Engineer: What is the target, and what does its sequence look like?

Analyst: It is a MerR-family regulatory protein from Synechococcales, possibly only one domain of it. MerR proteins are transcription regulators that bind DNA through a helix-turn-helix fold.
The target sequence: MADDLLIPDDDEGCTVALEELLAASGLGHEEVIELVQFGVFRCAQHAPVWTFHVHTVSLARRAARLRDDFGLNVSGMALALTYLERIEALEGRLRELESQLPR

Engineer: Which part of it does the antibody face?

Analyst: A compact patch of mixed character. Helices supply L18, E19, H29, E30, I33, V36 and Q37, strands supply A44, Q45, H46, V49 and W50, and loops supply R42, C43, A47 and P48. So there is a greasy center with histidines, polar groups and one arginine around it.

Engineer: The binder is an antibody Fv, numbered sequentially along each chain.
The starting design, VH then VL: VH: EVQLLESGGGLVQPGGSLRLSCAASGFIFSRFAMSWVRQAPGKGLEWVSAISGEDGSTYYADSVKGRFTISRDNSKNTLYLQMNSLRAEDTAVYYCAKDILKTIGFGFWGQGTLVTVSS VL: DIVMTQSPDSLAVSLGERATINCKSSQSLKYGSSSTQYLAWYQQKPGQPPKLLIYWAKYRLSGVPDRFSGSGSGTDFTLTISSLQAEDVAVYYCQQILSDPSTFGQGTKVEIK

In silico complex, binder last:
Amino acid sequence: MADDLLIPDDDEGCTVALEELLAASGLGHEEVIELVQFGVFRCAQHAPVWTFHVHTVSLARRAARLRDDFGLNVSGMALALTYLERIEALEGRLRELESQLPR
Amino acid sequence: EVQLLESGGGLVQPGGSLRLSCAASGFIFSRFAMSWVRQAPGKGLEWVSAISGEDGSTYYADSVKGRFTISRDNSKNTLYLQMNSLRAEDTAVYYCAKDILKTIGFGFWGQGTLVTVSS
Amino acid sequence: DIVMTQSPDSLAVSLGERATINCKSSQSLKYGSSSTQYLAWYQQKPGQPPKLLIYWAKYRLSGVPDRFSGSGSGTDFTLTISSLQAEDVAVYYCQQILSDPSTFGQGTKVEIK
Repeated sequence: MADDLLIPDDDEGCTVALEELLAASGLGHEEVIELVQFGVFRCAQHAPVWTFHVHTVSLARRAARLRDDFGLNVSGMALALTYLERIEALEGRLRELESQLPR
Repeated sequence: EVQLLESGGGLVQPGGSLRLSCAASGFIFSRFAMSWVRQAPGKGLEWVSAISGEDGSTYYADSVKGRFTISRDNSKNTLYLQMNSLRAEDTAVYYCAKDILKTIGFGFWGQGTLVTVSS
Repeated sequence: DIVMTQSPDSLAVSLGERATINCKSSQSLKYGSSSTQYLAWYQQKPGQPPKLLIYWAKYRLSGVPDRFSGSGSGTDFTLTISSLQAEDVAVYYCQQILSDPSTFGQGTKVEIK
């Protein structure tokens, strides 16, 4: 795969329902709705219930910590998560490139 | 900010055709289902058609099935409704609408475009 | 299809008084064991597109004034405006969002008496 891709998995692989996401993270459903609207969370809607890729659990836990530790509102959580994910992606690419160096 | 802008409405004779467009911005267009909802003058709301964001599945009200075709161009953030074999009862304001999420409802609407089907 | 029936068709209420709009569905709007009620309320002012007010029967969207509230479960639902303001003159629609095709009530026109 060209990068490692990662799989940008909105409805592939392991998923969790909304109720599980709320219980595991401590977010309220209104916060989750807003994070989906900001494009931070991806939600599959194949039935009346909403499902999320398992990676969203870790994002949601981070969002709750940012809210609790820094007092961020949902837009602040969205901004922070966007850049944290970008940083992690860049760090992953850096490690991959370093493994390709000669020797 | 989500913005939806319809265009393409106008006067058309029965049996004619018209194509509506909806330019979308302020969200990741490809991730969300989009719908057309219409409202005949002085009447209530009627859902017309929807297209899924991820797999492109299309859905139609019985009143338009076989005559209307919904489509989207994710590279241009544009939703379309091709309307063929138009009838007087298709006269309405046509709204482009976006769900917030499937079971919550249409949180975002365009201003609408008027289609008049008249001899 | 799930049929949505609103009552009354039109309602005249004095400024500052309570307005109550009913919506009845032909089927329960619950899914499975969840307590969630898949019903939305919309406001449409003359010359404007509809505006979503209430989702899941009882939750106000951000920016919707506190005087709007939704209640009910199963097949019987109510939108209440606790103190009618001049800007609340509109047609109100309920919508079921449980099953496709999603369907709307016929609308209730609210006017100032």
How are the variants judged?

Analyst: Everything here is computed, not measured: a structure prediction model scores each interface, and an effect is the difference between two such scores. Contacts come from the modelled complexes too. Each variant is compared with the running best and replaces it only if it is predicted to do better.

Engineer: The first variant joins three VH substitutions: E54->N in CDR-H2, and T103->I + I104->N in CDR-H3. What happens?

Analyst: It comes out far behind in the prediction, so the starting design remains the running best. There, E54 only grazes the target's R42, T103 packs against P48 and hydrogen-bonds to W50, and I104 lies on W50. The model places none of the three new side chains with confidence. One plausible factor is that isoleucine cannot make T103's side-chain hydrogen bond, but the three effects cannot be separated.

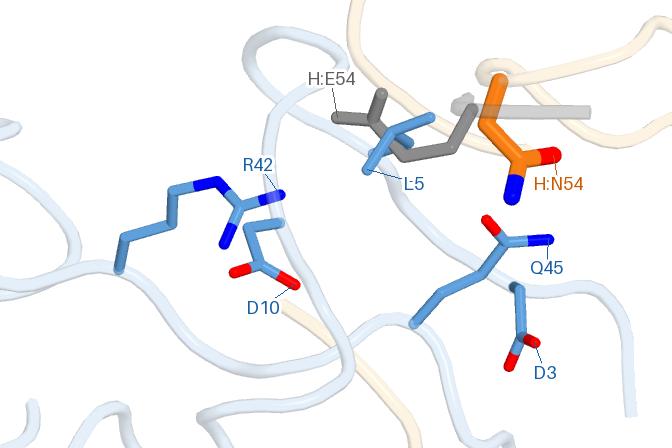
VH E54->N near the target's R42 and Q45, with the old side chain in gray, the new one in orange and the target's residues in blue. Each close-up shows one of several predicted models, with close polar atoms joined by dashes; some don't hold up in repeat predictions, and the text doesn't count them.

Engineer: Next is VH E54->R, together with VL Y31->W + Y38->M in CDR-L1. How does that compare?

Analyst: The predicted effect is strongly negative, and the running best is unchanged. Before the change, VL Y31 packs on P48 and V49, and Y38 also rests on P48. Afterwards, none of the new side chains has a reliable position. Arginine at VH 54 would put positive charge near the target's own R42, which may contribute, though the two tyrosine changes could matter as much.

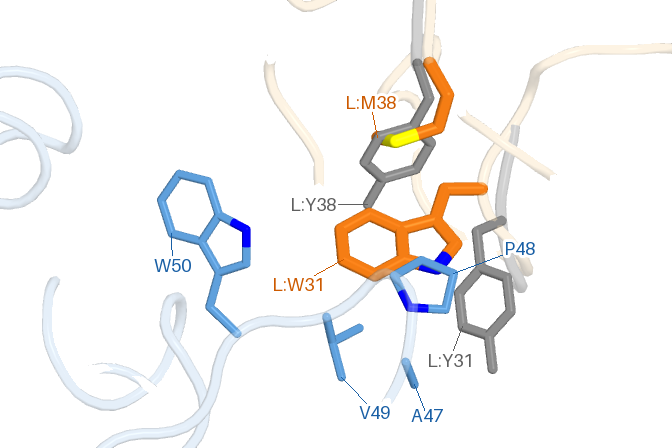
VL Y31->W and Y38->M, laid onto the earlier design's pose, beside the target's A47, P48, V49 and W50.

Engineer: Now VH I100->L + L101->R in CDR-H3, with VL Y59->F in CDR-L2. What does the model say?

Analyst: This variant is much less likely to bind, by the model, and is not carried forward. In the running best, VH L101 is buried among I33, V36, C43, Q45 and W50, while I100 touches Q37 and VL Y59 packs on H29. No replacement is confidently placed. A charged arginine probably suits that largely greasy pocket poorly, although the other two substitutions may also play a part.

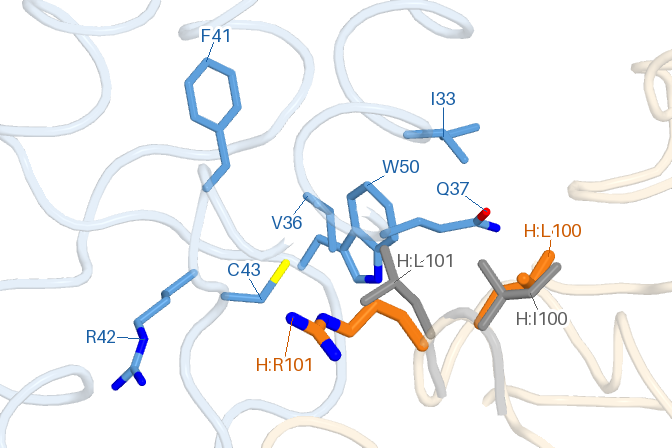
VH I100->L and L101->R, with the target's I33, V36, Q37, C43 and W50 among the residues drawn.

Engineer: What about VH F32->M in CDR-H1 and T103->S, plus VL Y31->F?

Analyst: Predicted affinity falls, by a plain rather than a large margin, so the running best stands. F32 had packed on V36, T103 had met P48 and W50, and VL Y31 had covered P48 and V49. The new side chains are left without a dependable placement. All three substitutions are fairly conservative, and the contacts do not show which one costs the most.

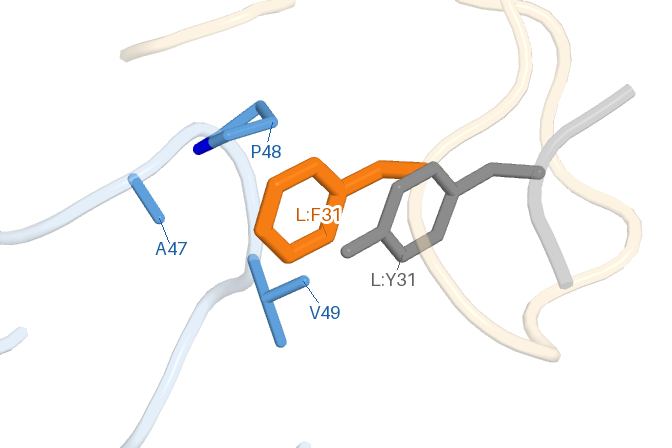
VL Y31->F beside the target's A47, P48 and V49.

Engineer: The following variant takes VH L101->R + K102->H and VL Y59->L. Where does it land?

Analyst: Far behind the running best in the prediction, so it is dropped. L101 gives up its place in the pocket for a charged side chain, again a likely problem. K102 had packed on Q45 while its backbone hydrogen-bonded to the same residue, and VL Y59 had packed on H29. The model cannot settle any of the three replacements, so their shares of the loss stay unknown.

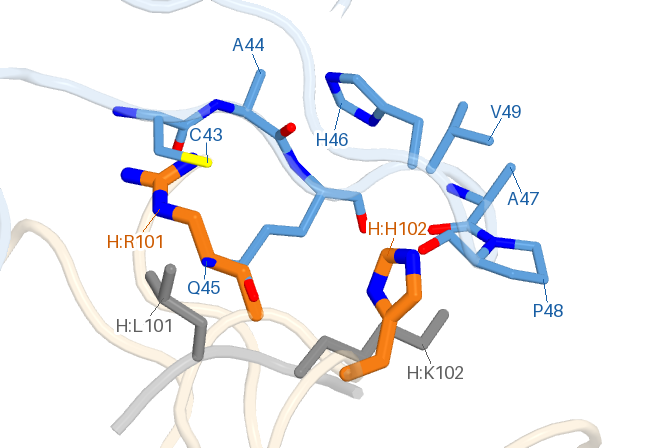
VH L101->R and K102->H, laid onto the earlier design's pose, near the target's C43, Q45, P48 and V49.

Engineer: Then three VL substitutions: Y38->F, Y55->N at a framework position, and W56->M in CDR-L2. What is the result?

Analyst: It is computed to be strongly unfavorable, and nothing is carried forward. Y55 hydrogen-bonds to H29 and packs on H29 and I33, W56 lies across H29 and W50, and Y38 rests on P48. The replacements have no confident positions. Losing two aromatic side chains around H29 may be what hurts, but the variant does not isolate either one.

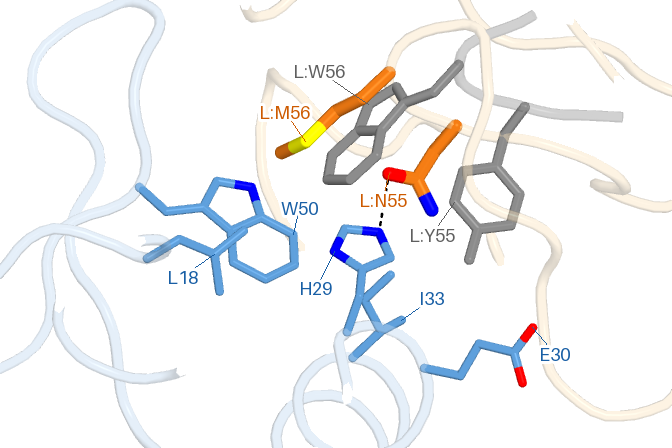
VL Y55->N and W56->M around the target's L18, H29, E30, I33 and W50.

Engineer: How about VH K102->T with VL Y38->A + Y55->S?

Analyst: The model makes this much less likely to bind, and the running best is kept. K102 loses its packing on Q45, at least in any form the model is sure of, and the modelled contacts of Y38 with P48 and of Y55 with H29 and I33 go the same way. Alanine and serine are far smaller than tyrosine, so lost contact area on the VL side is a reasonable suspect.

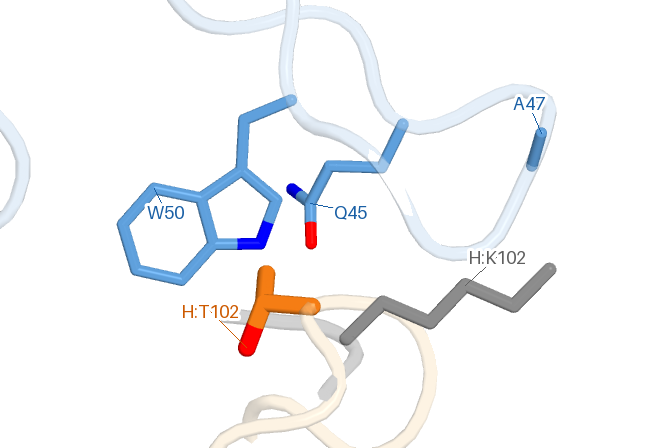
VH K102->T, laid onto the earlier design's pose, near the target's Q45, A47 and W50.

Engineer: Next come VH I28->K in CDR-H1, VH L101->Y, and VL W56->G. What is the prediction?

Analyst: A large drop in predicted affinity, so this one is set aside. I28 has no steady contact with the target to begin with, whereas L101 fills the central pocket and W56 packs on H29 and W50. None of the new residues is placed confidently. Glycine has no side chain to replace the broad tryptophan, which probably matters, but L101->Y is changed at the same time.

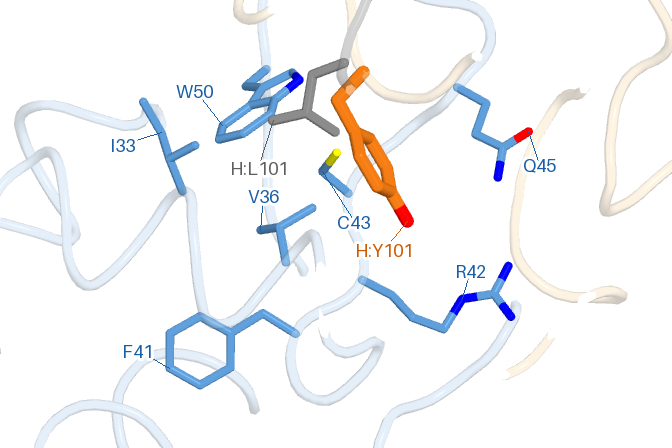
VH L101->Y, with the target's I33, V36, C43, Q45 and W50 among the residues drawn.

Engineer: And VH I100->V + L101->Q with VL Y55->L?

Analyst: The predicted effect is negative, and large; the running best does not move. I100 had touched Q37, L101 had held the pocket, and Y55 had both packed on and hydrogen-bonded to H29. The model is unsure of all three new side chains. Glutamine brings polarity into a mostly greasy pocket, a likely handicap, though leucine at VL 55 also cannot form the old hydrogen bond.

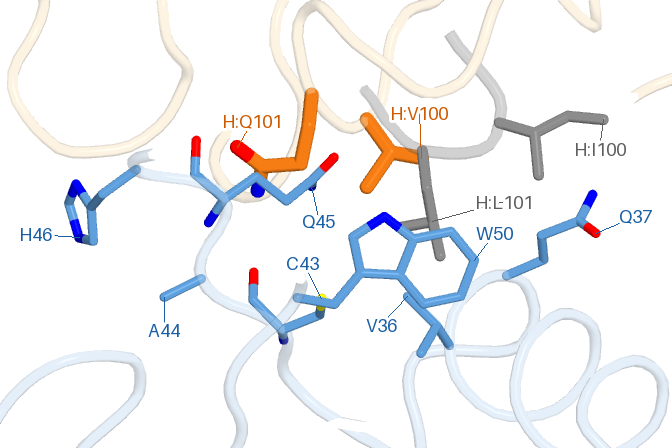
VH I100->V and L101->Q, laid onto the earlier design's pose, near the target's V36, Q37, C43, Q45 and W50.

Engineer: Here VH L101->Y is made alone. What does it do?

Analyst: It comes out behind, plainly but not by a large margin, and is not kept. Here the effect belongs to one substitution. Y101 still packs on V36, C43 and W50 and gains a hydrogen bond to the backbone of C43, but it no longer packs on I33 or Q45. On the VL side, Y38 gains a hydrogen bond to the backbone of P48, while W56 stops packing on H29. The new hydrogen bonds apparently do not repay the lost packing.

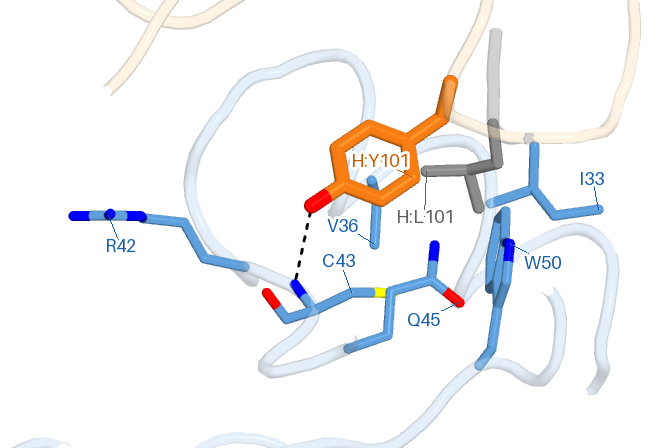
VH L101->Y among the target's I33, V36, R42, C43, Q45 and W50.

Engineer: Another single substitution: VH R31->V in CDR-H1. How does it fare?

Analyst: It is computed to be unfavorable, by a plain margin, so R31 stays. That arginine hydrogen-bonds to the backbone of G39 and packs on R42, despite carrying the same charge. Valine removes the like charge but cannot make the hydrogen bond, and the model gives it no firm position. The arginine's contacts seem to be worth more than the relief from repulsion.

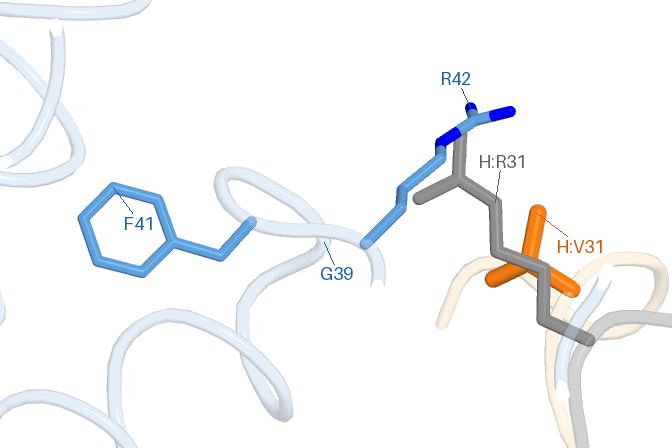
VH R31->V near the target's G39, F41 and R42.

Engineer: Now VH F32->Y, K102->P and I104->V together. What comes of them?

Analyst: The variant falls far behind in the prediction, and the running best is retained. F32 had packed on V36, I104 on W50, and K102 had used its backbone to hydrogen-bond to Q45. The model places none of the replacements confidently. Proline constrains the backbone, so it may disturb that last contact, but the other two changes cannot be cleared.

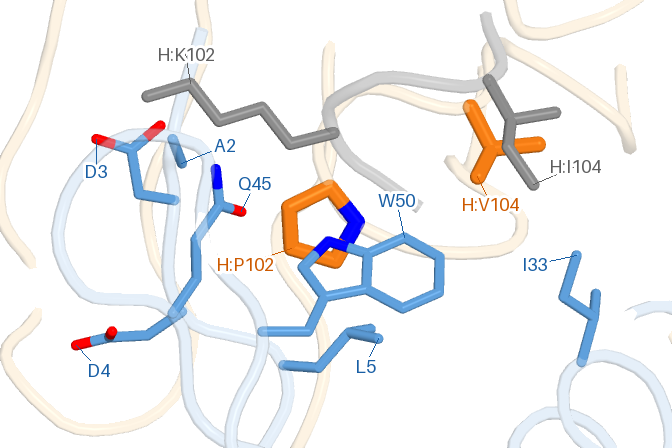
VH K102->P and I104->V, with the target's I33, Q45 and W50 among the residues drawn.

Engineer: The next variant combines VH K102->T + T103->G with VL T36->I in CDR-L1. What is the outcome?

Analyst: It comes out ahead, by a plain margin, and becomes the running best. T102 packs on Q45 and A47, and its backbone hydrogen-bonds to both Q45 and W50. G103 gives up the old hydrogen bond to W50 and only brushes P48, while VL position 36 has no steady contact before or after. The richer contacts at T102 may outweigh what is lost at 103, but the three substitutions are not separated.

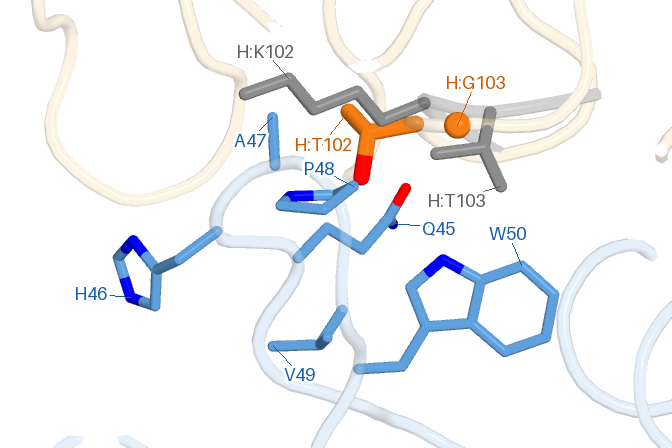
VH K102->T and T103->G near the target's Q45, H46, A47, P48, V49 and W50.

Engineer: Onto that design go VH F32->Y and, in CDR-L3, VL S99->Q + D100->Y. Does the prediction move?

Analyst: Yes, predicted affinity rises plainly, and all three substitutions are carried forward. Y32 makes only light contact with V36, Q37 and Q45, where F32 had packed on V36. Q99 reaches nothing steadily, as S99 had not, and VL Y100 lightly meets A47, where D100 had no steady contact. These contacts are too thin to explain the gain, or to say which substitution brings it.

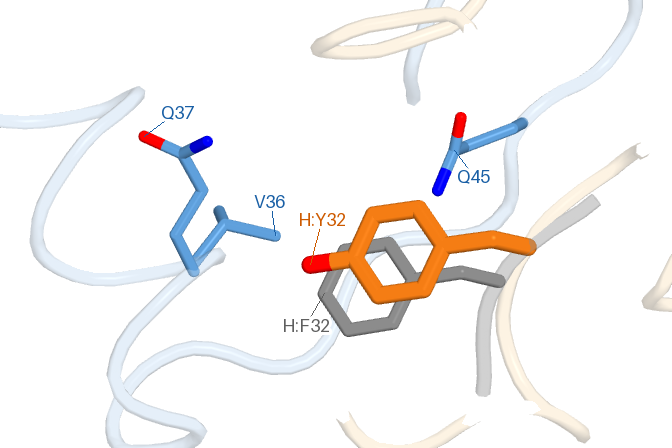
VH F32->Y near the target's V36, Q37 and Q45.

Engineer: And VH A33->D in CDR-H1, alone, on top of that?

Analyst: It is more likely to bind, by the model, with a plain gain, and becomes the running best. A33 had no steady contact, and D33 makes only a slight one with Q45. Elsewhere, VH E54 now packs on H46, while I104 no longer packs on I33. The gain belongs to this substitution, and the new E54 contact may be part of the reason, though the contacts alone do not fully account for it.

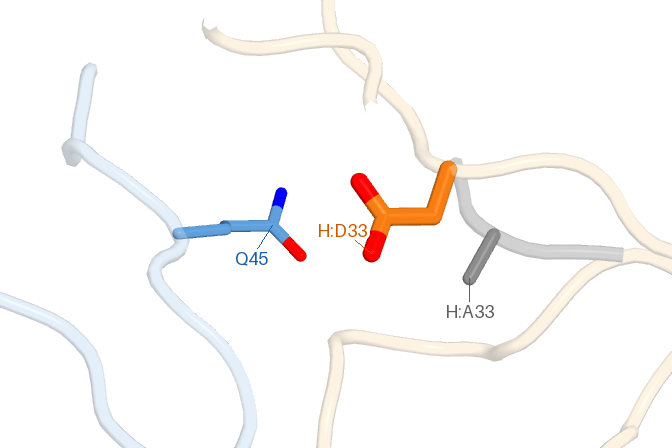
VH A33->D near the target's Q45.

Engineer: That is the last variant. Which design is best overall?

Analyst: The one carrying VH F32->Y, A33->D, K102->T and T103->G, with VL T36->I, S99->Q and D100->Y. It comes out far ahead of the starting design in the prediction, with a confidently modelled interface.
The final design, VH then VL: VH: EVQLLESGGGLVQPGGSLRLSCAASGFIFSRYDMSWVRQAPGKGLEWVSAISGEDGSTYYADSVKGRFTISRDNSKNTLYLQMNSLRAEDTAVYYCAKDILTGIGFGFWGQGTLVTVSS VL: DIVMTQSPDSLAVSLGERATINCKSSQSLKYGSSSIQYLAWYQQKPGQPPKLLIYWAKYRLSGVPDRFSGSGSGTDFTLTISSLQAEDVAVYYCQQILQYPSTFGQGTKVEIK

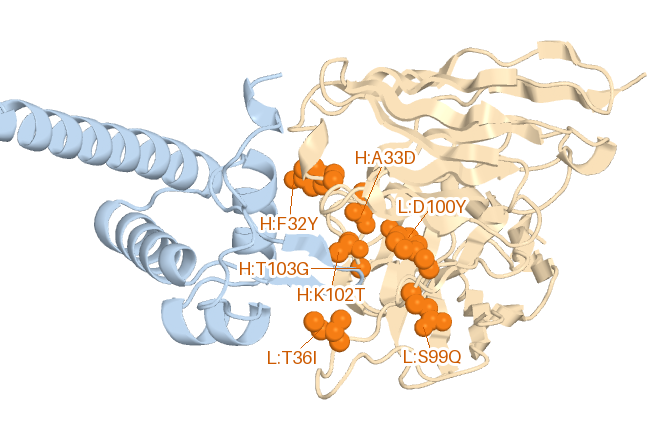
The whole final complex, with the target in pale blue, the binder in pale orange, and the side chains that differ from the start as orange spheres.

Engineer: So what does this target want from a binder?

Analyst: First, the predictions favor a greasy, uncharged side chain at VH 101, in the pocket formed by I33, V36, Q45 and W50. Arginine, glutamine and tyrosine all fall behind there, though only tyrosine is tested alone.

Second, they favor keeping the VL aromatics. Y55, W56 and Y59 gather around H29, with W56 also reaching L18 and W50, while Y31 and Y38 cover P48. Every variant that replaces one of them loses, but always alongside other substitutions, so the cost of each is uncertain.

Engineer: And the VH loops around that core?

Analyst: R31 is worth keeping beside R42, since valine alone does worse. Aspartate at 33 helps on its own. E54 ends up packing on A44 and H46 and hydrogen-bonding to the backbone of Q45, which argues for an acidic residue there, although asparagine and arginine are tried only in groups. Threonine at 102, with glycine at 103, appears in a winning group, and its backbone bonds to Q45 and W50. Threonine at 102 also appears in a losing group, so its surroundings matter.

What to avoid, then, is charge or added polarity in the VH 101 pocket, and small replacements for the VL aromatics. Whether any of these designs really binds remains unknown.